The target is a bacterial Phage-Barnase-EndoU-ColicinE5/D-RelE like nuclease 3 domain-containing protein.

Target sequence: MHESVLSRNGVPIRLTDERWAHITEEHCELAGMRLEALETVSNPSRILAGGDGELLAVREISANKHLVVVYREFENDGFIITAFLTSKTKSLNGRTQLWPS

Starting antibody Fv, numbered sequentially along its heavy (H:) and light (L:) chains: VH: EVQLQESGPSLVKPSQTLSLTCSVTGDSVTNLLVSWIRKFPGNKLEYMGYIGYKGRINYHPSLKSRISITRDTSKNQYYLQLNSVTTEDTATYYCASLQDGVWGAGTTVTVSS VL: DIVLTQSPATLSVTPGDSVSLSCRASQSVSFNLHWYQQKSHESPRLLIKYASTLVSGIPSRFSGSGSGTDFTLSINSVETEDFGMYFCQQQYNTPFTFGGGTKLEIK

The two are predicted to dock like this:
């Protein structure tokens, strides 16, 4: 089973149950936050460039706590790679901002 | 806050092209995904197509042969063209940012000879 | 196309009643189901996104539930300003589709 949301550019971005299980194994703090991860792709505060064509959708979910969802977007589809929570915005702020422009 | 407003003719003759404008304030068209939706007499809503912030376009398959959605970043506007209209295209037309839940006020277009 | 079927078509109630409006999808839309209110001479107003997330500024008497194919909008203690049309809308697959609506009217 998988779920998808549209990215800000209208591209369907998939998240499978298997991928989500892997993400939560690596980042246990995300347990129960699958909808928040999907919503962050479709409704981020900003989208940053990754190092190898990835996109980072970022949203502040509470004071000094940011949900970062890493995804890949092709012409007609895409998928979530990983996600994590961070309070360390310096590394995020150093990346190229792709959206909003 | 984002605001959207449709404008264009209220009456179009059959076989002509319907042309509508969606004017945007409070944000740039380069940051939005905007959909065109129409509401027929009898309250049926129909998605027509969208344009994403990088210009990616999707059209409803039933309209693909006669619809065009474009934008002008310098005027901060979106445009809808619907060719070869019939009386069945009579509707209230909306532009909307569906992801943000923001709709324009709508503009009613009647197709009649 | 994913067909959204809303029931009942009309719901007549007295202010203070609690009500539930149904939306059924012809195939799974996961959680990508949204609820709108449209009053006469107004544009649609988003109430609930992603099946259950209440939009900022919408009264807490509104709530949504469900996933997959079966969805419910609930209004606890209907107020006079709540009368009007209610639509569900899916954004899971293009073409996006809307339900036929439920009219909530005073009894």
């Amino acid at each position: 089973m998988h779920e998808s949301v549209l990215s800000r550019n209208g591209v369907p971005i998939r998240l499978t149950d298997e991928r989500w299980a892997h993400i939560t194994e690596e980042h246990c703090e995300l347990a129960g936050m699958r909808l928040e991860a999907l919503e962050t792709v479709s409704n981020p505060s900003r989208i940053l460039a990754g190092g190898d064509g990835e996109l980072l959708a970022v949203r502040e979910i509470s004071a000094n706590k940011h949900l970062v969802v890493v995804y890949r977007e092709f012409e007609n589809d895409g998928f979530i790679i990983t996600a994590f929570l961070t309070s360390k915005t310096k590394s995020l702020n150093g990346r190229t901002q792709l959206w909003p422009s | 806050e984002v605001q959207l407003q449709e404008s264009g003719p209220s009456l179009v003759k059959p076989s002509q092209t319907l042309s509508l404008t969606c004017s945007v304030t409070g944000d740039s068209v380069t940051n939005l995904l905007v959909s065109w939706i129409r509401k027929f007499p009898g309250n049926k809503l129909e998605y027509m197509g969208y344009i994403g912030y990088k210009g990616r376009i999707n059209y409803h398959p039933s309209l693909k042969s006669r619809i065009s959605i474009t934008r002008d970043t310098s005027k901060n506007q979106y445009y809808l063209q619907l060719n070869s209209v019939t009386t069945e295209d009579t509707a209230t037309y909306y532009c909307a940012s569906l992801q943000d839940g923001v709709w324009g006020a709508g503009t009613t277009v009647t197709v009649s000879s | 196309d994913i067909v959204l079927t809303q029931s009942p078509a009309t719901l007549s109630v007295t202010p203070g009643d609690s009500v539930s409006l149904s939306c059924r999808a012809s195939q799974s839309v996961s959680f990508n189901l949204h609820w709108y209110q449209q009053k006469s001479h107004e544009s649609p107003r988003l109430l609930i996104k992603y099946a259950s997330t209440l939009v900022s500024g919408i009264p807490s008497r509104f709530s949504g539930s469900g996933s997959g194919t079966d969805f419910t909008l609930s209004i606890n203690s209907v107020e006079t300003e709540d009368f009007g049309m209610y639509f569900c809308q899916q954004q899971y697959n293009t073409p996006f589709t809307f339900g036929g609506g439920t009219k909530l009217e005073i009894k």

All structures and binding outcomes here are computed predictions, and none has been tested by experiment.

## Mutant 1

With H:Tyr53Gln, H:Asp100Tyr and L:Asn32Tyr, predicted affinity is far lower than for the starting design, which remains the current lead. In the lead, H:Tyr53 in CDR-H2 rests against target Arg8, Asn9 and Trp99, H:Asp100 forms a salt bridge with Arg8, and L:Asn32 grazes Ser4 and Val5. The mutant cannot be placed reliably. Losing the ring or the charge pair could matter, but the replacements cannot be separated.

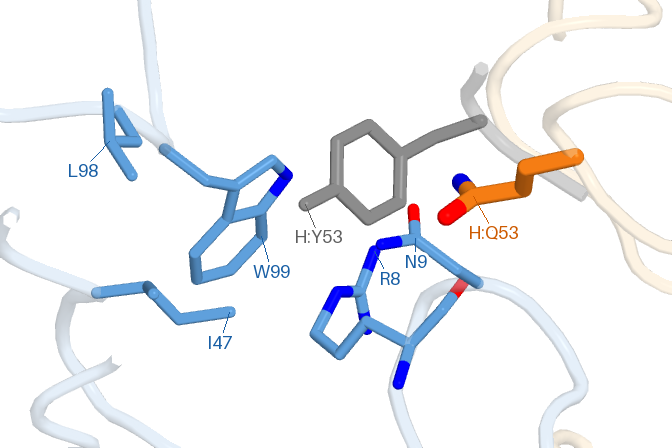
H:Tyr53Gln beside target Arg8, Asn9 and Trp99, with the old side chain gray, the new one orange and target residues blue. Throughout, dashed lines are the polar contacts of just the one model drawn; a bond that most other predictions lack is treated as absent in the text.

## Mutant 2

One would expect H:Asn58Tyr to bind more tightly than the current lead, and it is carried forward. Neither side chain at this CDR-H2 position keeps contact with the target, so the benefit appears indirect. H:Asn31 and H:Tyr53 gain backbone hydrogen bonds with target Arg8 and H:Tyr50 meets Leu6, while L:Tyr50 loses its bond to Ser42.

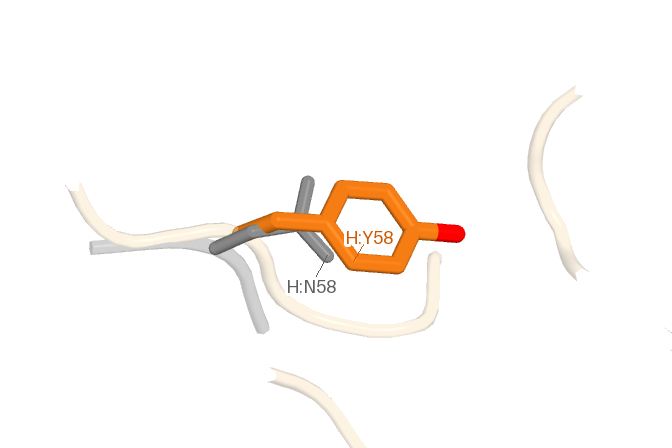
H:Asn58Tyr, with no target residue near enough to be drawn.

## Mutant 3

In the model, H:Thr30Asp, H:Leu33Gln and L:Tyr92Gln render the binder far less sticky toward the target. H:Leu33 in CDR-H1 lies against target Arg8, whereas the glutamine hydrogen-bonds to the Gly10 backbone. The other two positions touch only lightly before and after. H:Tyr53 also loses its backbone bond with Arg8. The new polar contact may be a poor trade for nonpolar packing, though any of the replacements could contribute.

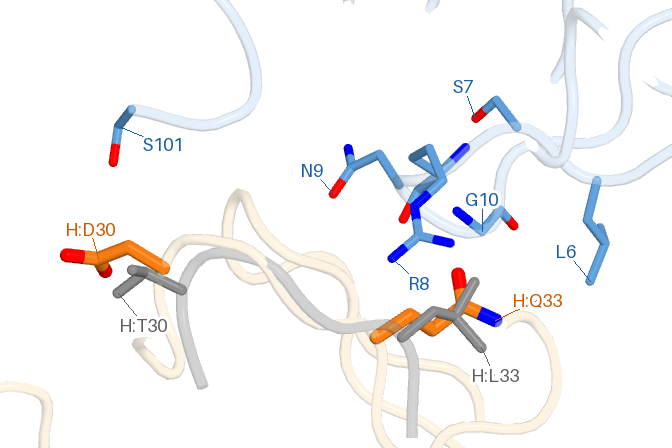
H:Leu33Gln and H:Thr30Asp with target Leu6 through Gly10 and Ser101.

## Mutant 4

For H:Asn31Leu, H:Lys54Met and H:Asp100Ser, computed affinity falls far below that of the current lead. H:Asn31 hydrogen-bonds to Ser101 at the target's C-terminus, which a leucine side chain cannot do. H:Lys54 contacts target Asn9, and H:Asp100 supplies the charge opposite Arg8. No dependable complex emerges, so the loss of polar groups is only a plausible cause.

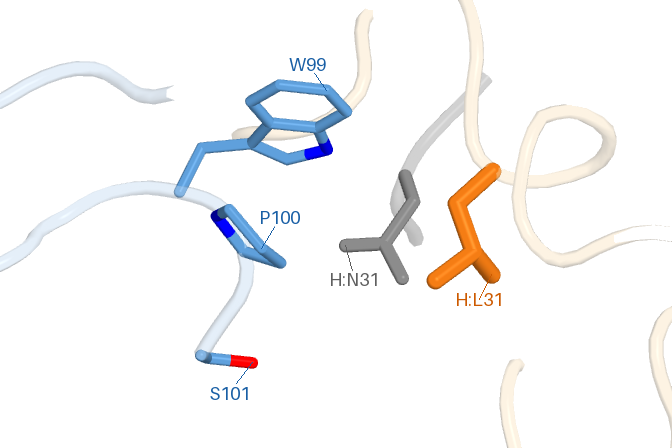
H:Asn31Leu beside target Trp99, Pro100 and Ser101.

## Mutant 5

The L:Phe96Trp mutant is expected to bind more weakly than the current lead and is not kept. Both rings at this CDR-L3 position sit against target Leu6, a suitable nonpolar partner. H:Tyr53 loses its backbone bond to Asn9, hinting at a shift in the complex, but the local contact does not explain the decline.

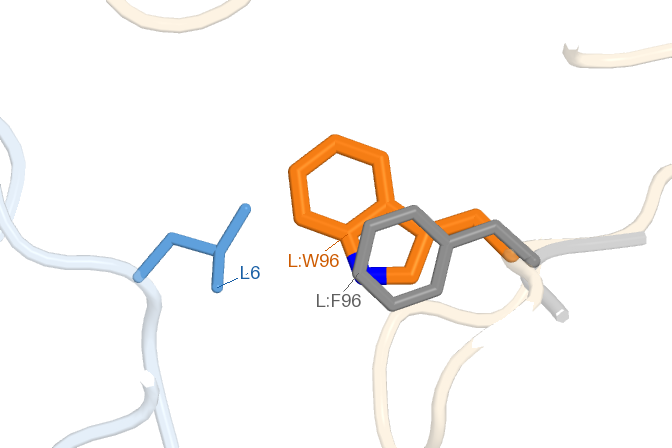
L:Phe96Trp beside target Leu6.

## Mutant 6

Together, H:Lys54Thr, L:Phe31Tyr and L:Pro95Leu make the modelled binder stickier, and this mutant becomes the current lead. H:Thr54 keeps the lysine's packing and backbone bond with target Asn9 and adds another hydrogen bond to it. A short hydroxyl side chain seems well matched to that amide, although its share of the gain is not isolated.

L:Tyr31 gives up the phenylalanine's contacts with target Glu3, Leu35 and Leu38 and just brushes Met1. Position L:95 has no lasting contact either way. Elsewhere, H:Leu33 reaches Gly10 and L:Asn32 bonds to Ser4, while the backbone bonds to Arg8 disappear.

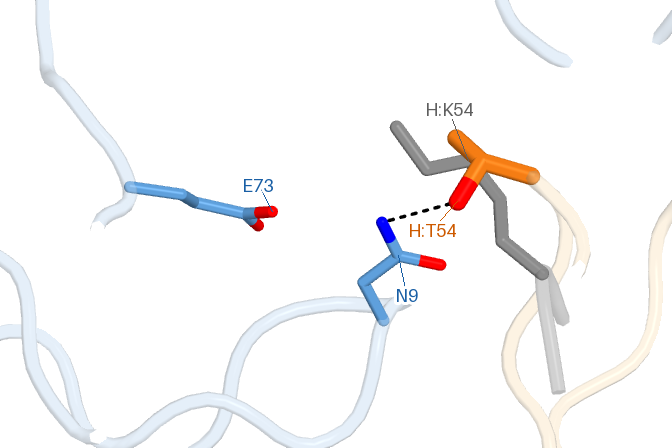
H:Lys54Thr with target Asn9 and Glu73.

## Mutant 7

With H:Tyr53Arg, predicted affinity is far lower than for the current lead. The tyrosine nestles among target Arg8, Asn9, Ile47, Leu98 and Trp99, and the arginine mutant finds no reliable placement. This partly hydrophobic patch probably needs a broad ring, and a positive charge beside Arg8 may add repulsion. Glutamine here in mutant 1 fits the same reading.

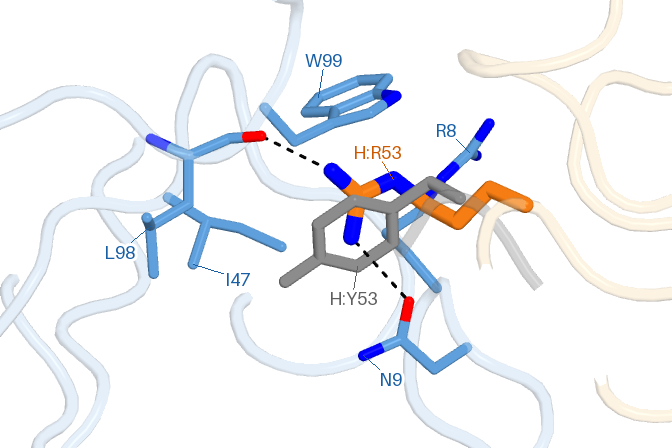
H:Tyr53Arg among target Arg8, Asn9, Ile47, Leu98 and Trp99.

## Mutant 8

One would expect the combination of H:Gln99Tyr, L:Val55Glu and L:Phe96Trp to bind more tightly than the current lead, and all three are carried forward. H:Gln99 in CDR-H3 bonds to the backbone of target Ser7 and lies against Arg8. Tyrosine keeps both interactions, adds a bond to the Leu6 backbone and covers Ser7, so its ring and hydroxyl appear to suit this strand.

Position L:55 makes no persistent contact, and L:Trp96 stays against target Leu6. H:Tyr58 now engages Glu75 and L:Ser30 bonds to Glu3, while H:Arg56 loosens its hold on Asn9. Since the tryptophan alone was unfavorable in an earlier lead, H:Tyr99 is the likeliest contributor, but this is unproven.

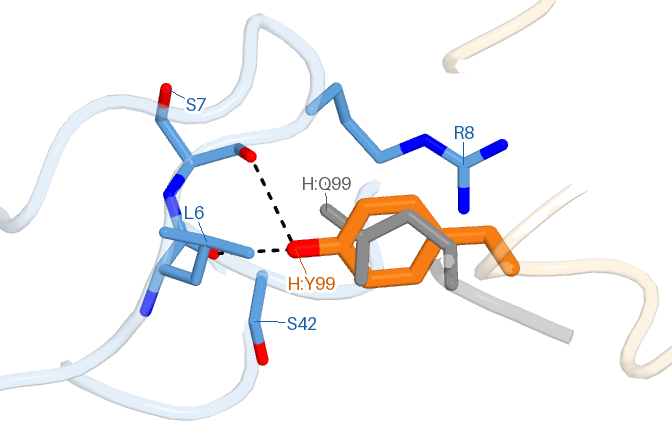
H:Gln99Tyr with target Leu6, Ser7, Arg8 and Ser42.

## Mutant 9

In the model, L:Asn93Thr leaves the binder less sticky than the current lead. The CDR-L3 asparagine only skims target Pro12, and threonine loses even that. Farther away, H:Tyr50 loses its bond to the Gly10 backbone and H:Tyr58 leaves Glu75, while H:Arg56 gains contacts along Asn9 to Val11. That rearrangement may matter more than the faint local contact.

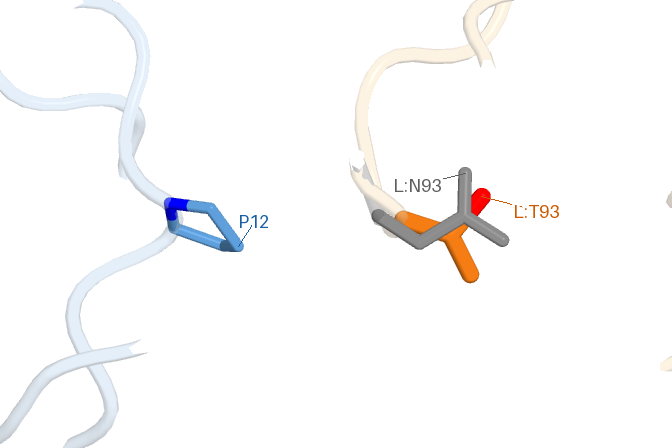
L:Asn93Thr near target Pro12.

## Mutant 10

For H:Gly52Met, H:Arg56Lys and L:Asn93His, computed affinity is far below that of the current lead. Methionine presses against target Asn9 and Gly10 where glycine made only glancing contact. H:Lys56 remains peripheral near Glu75, and L:His93 does not hold Pro12. Both H:Leu33 and H:Tyr50 lose Gly10, suggesting that methionine crowds them off the loop, though it is not tested alone.

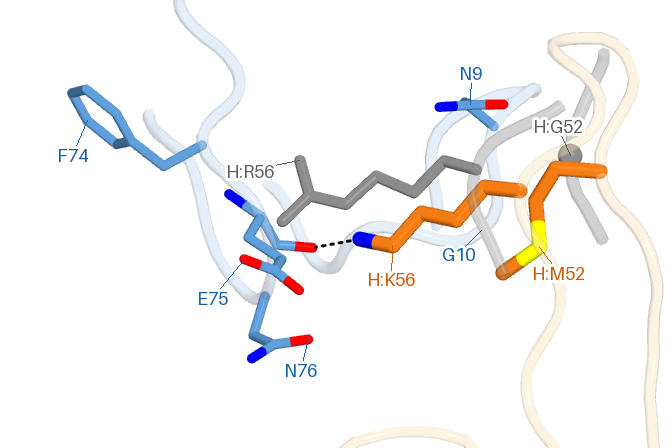
H:Arg56Lys and H:Gly52Met with target Asn9, Gly10, Phe74, Glu75 and Asn76.

## Mutant 11

The mutant carrying L:Ser30His, L:Asn32Leu and L:Tyr92Leu is expected to bind far more weakly than the current lead. In the lead, L:Ser30 and L:Asn32 in CDR-L1 hydrogen-bond to target Glu3 and Ser4, while L:Tyr92 lies along Arg14 and bonds to it through the backbone. The mutant's position is uncertain. Leucines and a bulkier histidine may fit this polar edge poorly, but no single culprit can be named.

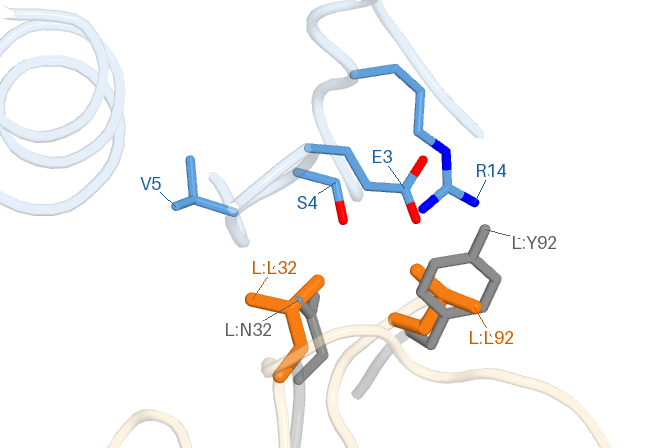
L:Tyr92Leu and L:Asn32Leu laid onto the current lead's pose, with target Glu3, Ser4, Val5 and Arg14.

## Mutant 12

H:Tyr50Phe renders the modelled binder far less sticky. The CDR-H2 ring still meets target Gly10, but without the hydroxyl it cannot bond to that backbone. H:Leu33 also loses Gly10 and H:Tyr58 loses Glu75. New H:Arg56 contacts and a restored salt bridge from H:Asp100 to Arg8 do not compensate, which suggests that the hydroxyl helps hold the target loop in register.

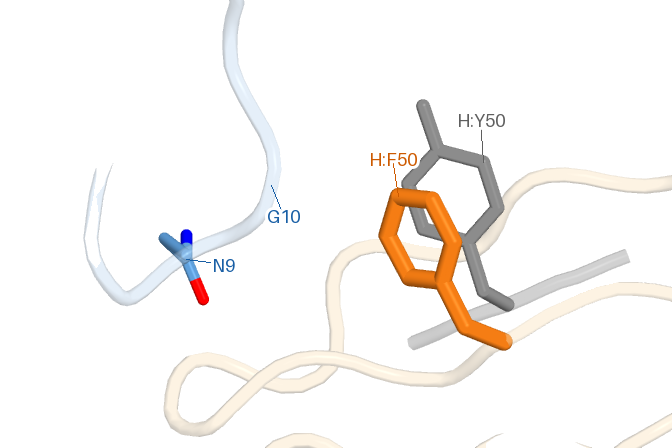
H:Tyr50Phe with target Asn9 and Gly10.

## Mutant 13

With H:Leu33Phe, predicted affinity is far lower than for the current lead. Phenylalanine keeps the leucine's contacts with target Asn9 and Gly10 and adds Arg8. However, H:Tyr99 loses its bond to Ser7, and H:Tyr58 leaves Glu75. The ring probably displaces its neighbors. Taken with the glutamine in mutant 3, this points to a site suited to a medium-sized aliphatic side chain.

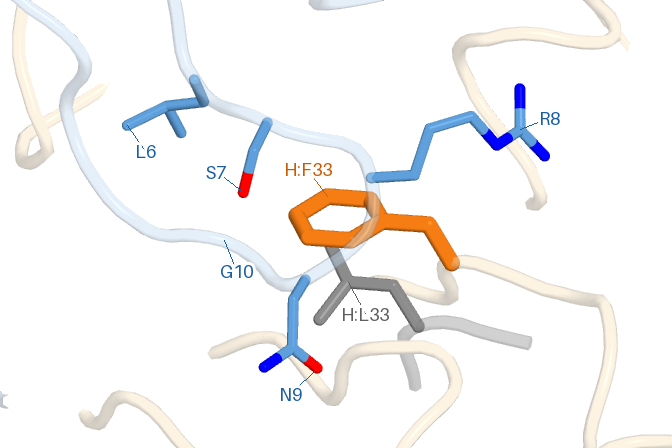
H:Leu33Phe against target Leu6 through Gly10.

## Mutant 14

One would expect H:Tyr99Arg with L:Tyr31Asn and L:Trp96Tyr to bind far more weakly than the current lead. The replacements affect the H:Tyr99 contacts along target Leu6 to Arg8, the L:Tyr31 contacts with Met1 and His2, and the L:Trp96 contact with Leu6. The model settles on no trustworthy arrangement. Reduced aromatic surface and a positive charge near Arg8 are both possible causes.

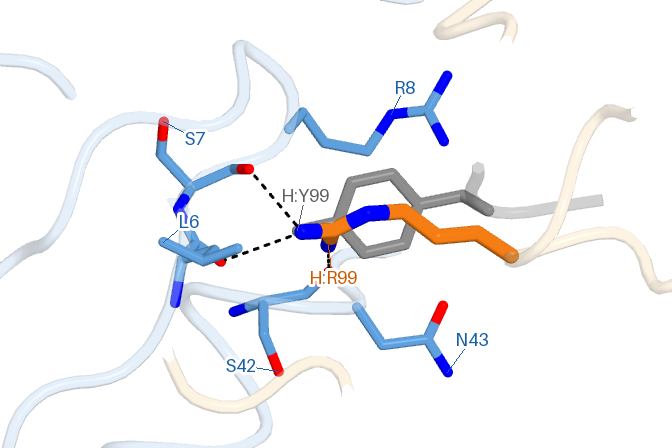
H:Tyr99Arg with target Leu6, Ser7, Arg8, Ser42 and Asn43.

## Mutant 15

In the model, H:Asn31Gln makes the binder less sticky than the current lead. Glutamine preserves the asparagine's hydrogen bonds to target Trp99 and Ser101 and its contact with Pro100. Yet H:Thr30 loses its bond to Ser101, H:Tyr50 its bond to Gly10, and H:Tyr58 its bond to Glu75. The longer side chain may keep its own partners by nudging the heavy chain out of place.

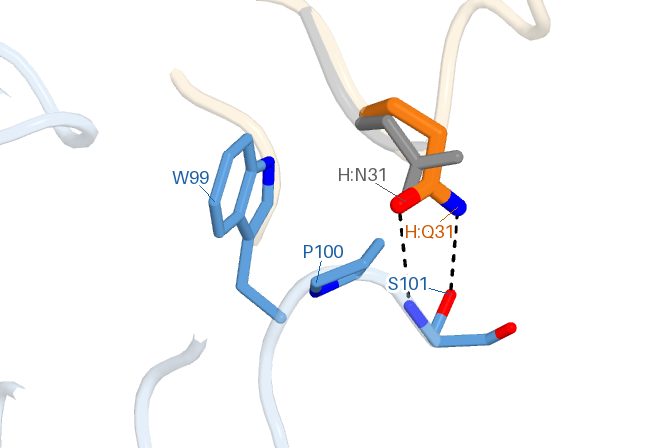
H:Asn31Gln beside target Trp99, Pro100 and Ser101.

## Mutant 16

For H:Tyr50Lys, computed affinity is lower than for the current lead. Like phenylalanine, lysine touches target Gly10 without bonding to its backbone, again pointing to the tyrosine hydroxyl. H:Tyr99 gains contact with Leu6, and L:Ser30 loses its bond to Glu3. The contacts do not make clear why lysine costs less than phenylalanine.

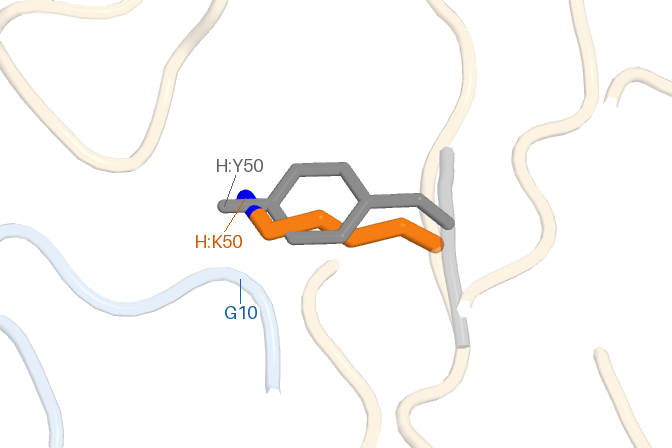
H:Tyr50Lys beside target Gly10.

## What the target wants

The best design overall is mutant 8, with a confidently modelled interface and far better predicted binding than the start. It carries H:Lys54Thr, H:Asn58Tyr, H:Gln99Tyr, L:Phe31Tyr, L:Val55Glu, L:Pro95Leu and L:Phe96Trp.

Final sequence: VH: EVQLQESGPSLVKPSQTLSLTCSVTGDSVTNLLVSWIRKFPGNKLEYMGYIGYTGRIYYHPSLKSRISITRDTSKNQYYLQLNSVTTEDTATYYCASLYDGVWGAGTTVTVSS VL: DIVLTQSPATLSVTPGDSVSLSCRASQSVSYNLHWYQQKSHESPRLLIKYASTLESGIPSRFSGSGSGTDFTLSINSVETEDFGMYFCQQQYNTLWTFGGGTKLEIK

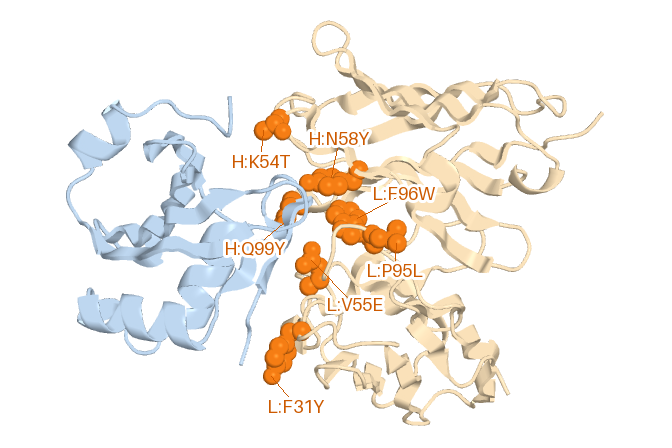
The whole final complex, with the target pale blue, the binder pale orange and side chains that differ from the start as orange spheres.

The predictions favor a close fit around target Leu6 to Gly10. The firmest evidence supports H:Tyr53 against the patch around Ile47 and Trp99, H:Tyr50 with its hydroxyl on the Gly10 backbone, and a medium-sized aliphatic H:Leu33 beside Asn9 and Gly10. They also favor the short amide of H:Asn31 at the target's C-terminus, and H:Tyr58, which reaches Glu75 in the final design.

Support is less direct, because it comes from combined replacements, for a hydroxyl at H:54 facing target Asn9, tyrosine at H:99 along Leu6 to Arg8, and glycine at H:52. The same holds for small polar residues at L:30 and L:32 opposite Glu3 and Ser4, and an aromatic at L:92 against Arg14. Target Leu6 is met by a ring at L:96, with no evidence that tryptophan itself beats phenylalanine.

The predictions argue against extra bulk at H:33 and probably H:52, positive charge at H:53 and possibly H:99, and losing the H:Tyr50 hydroxyl. Even conservative replacements at H:31 and L:93 weaken predicted binding, so a retained or added local contact is worth little if the bonds to target Gly10 and Glu75 are lost with it.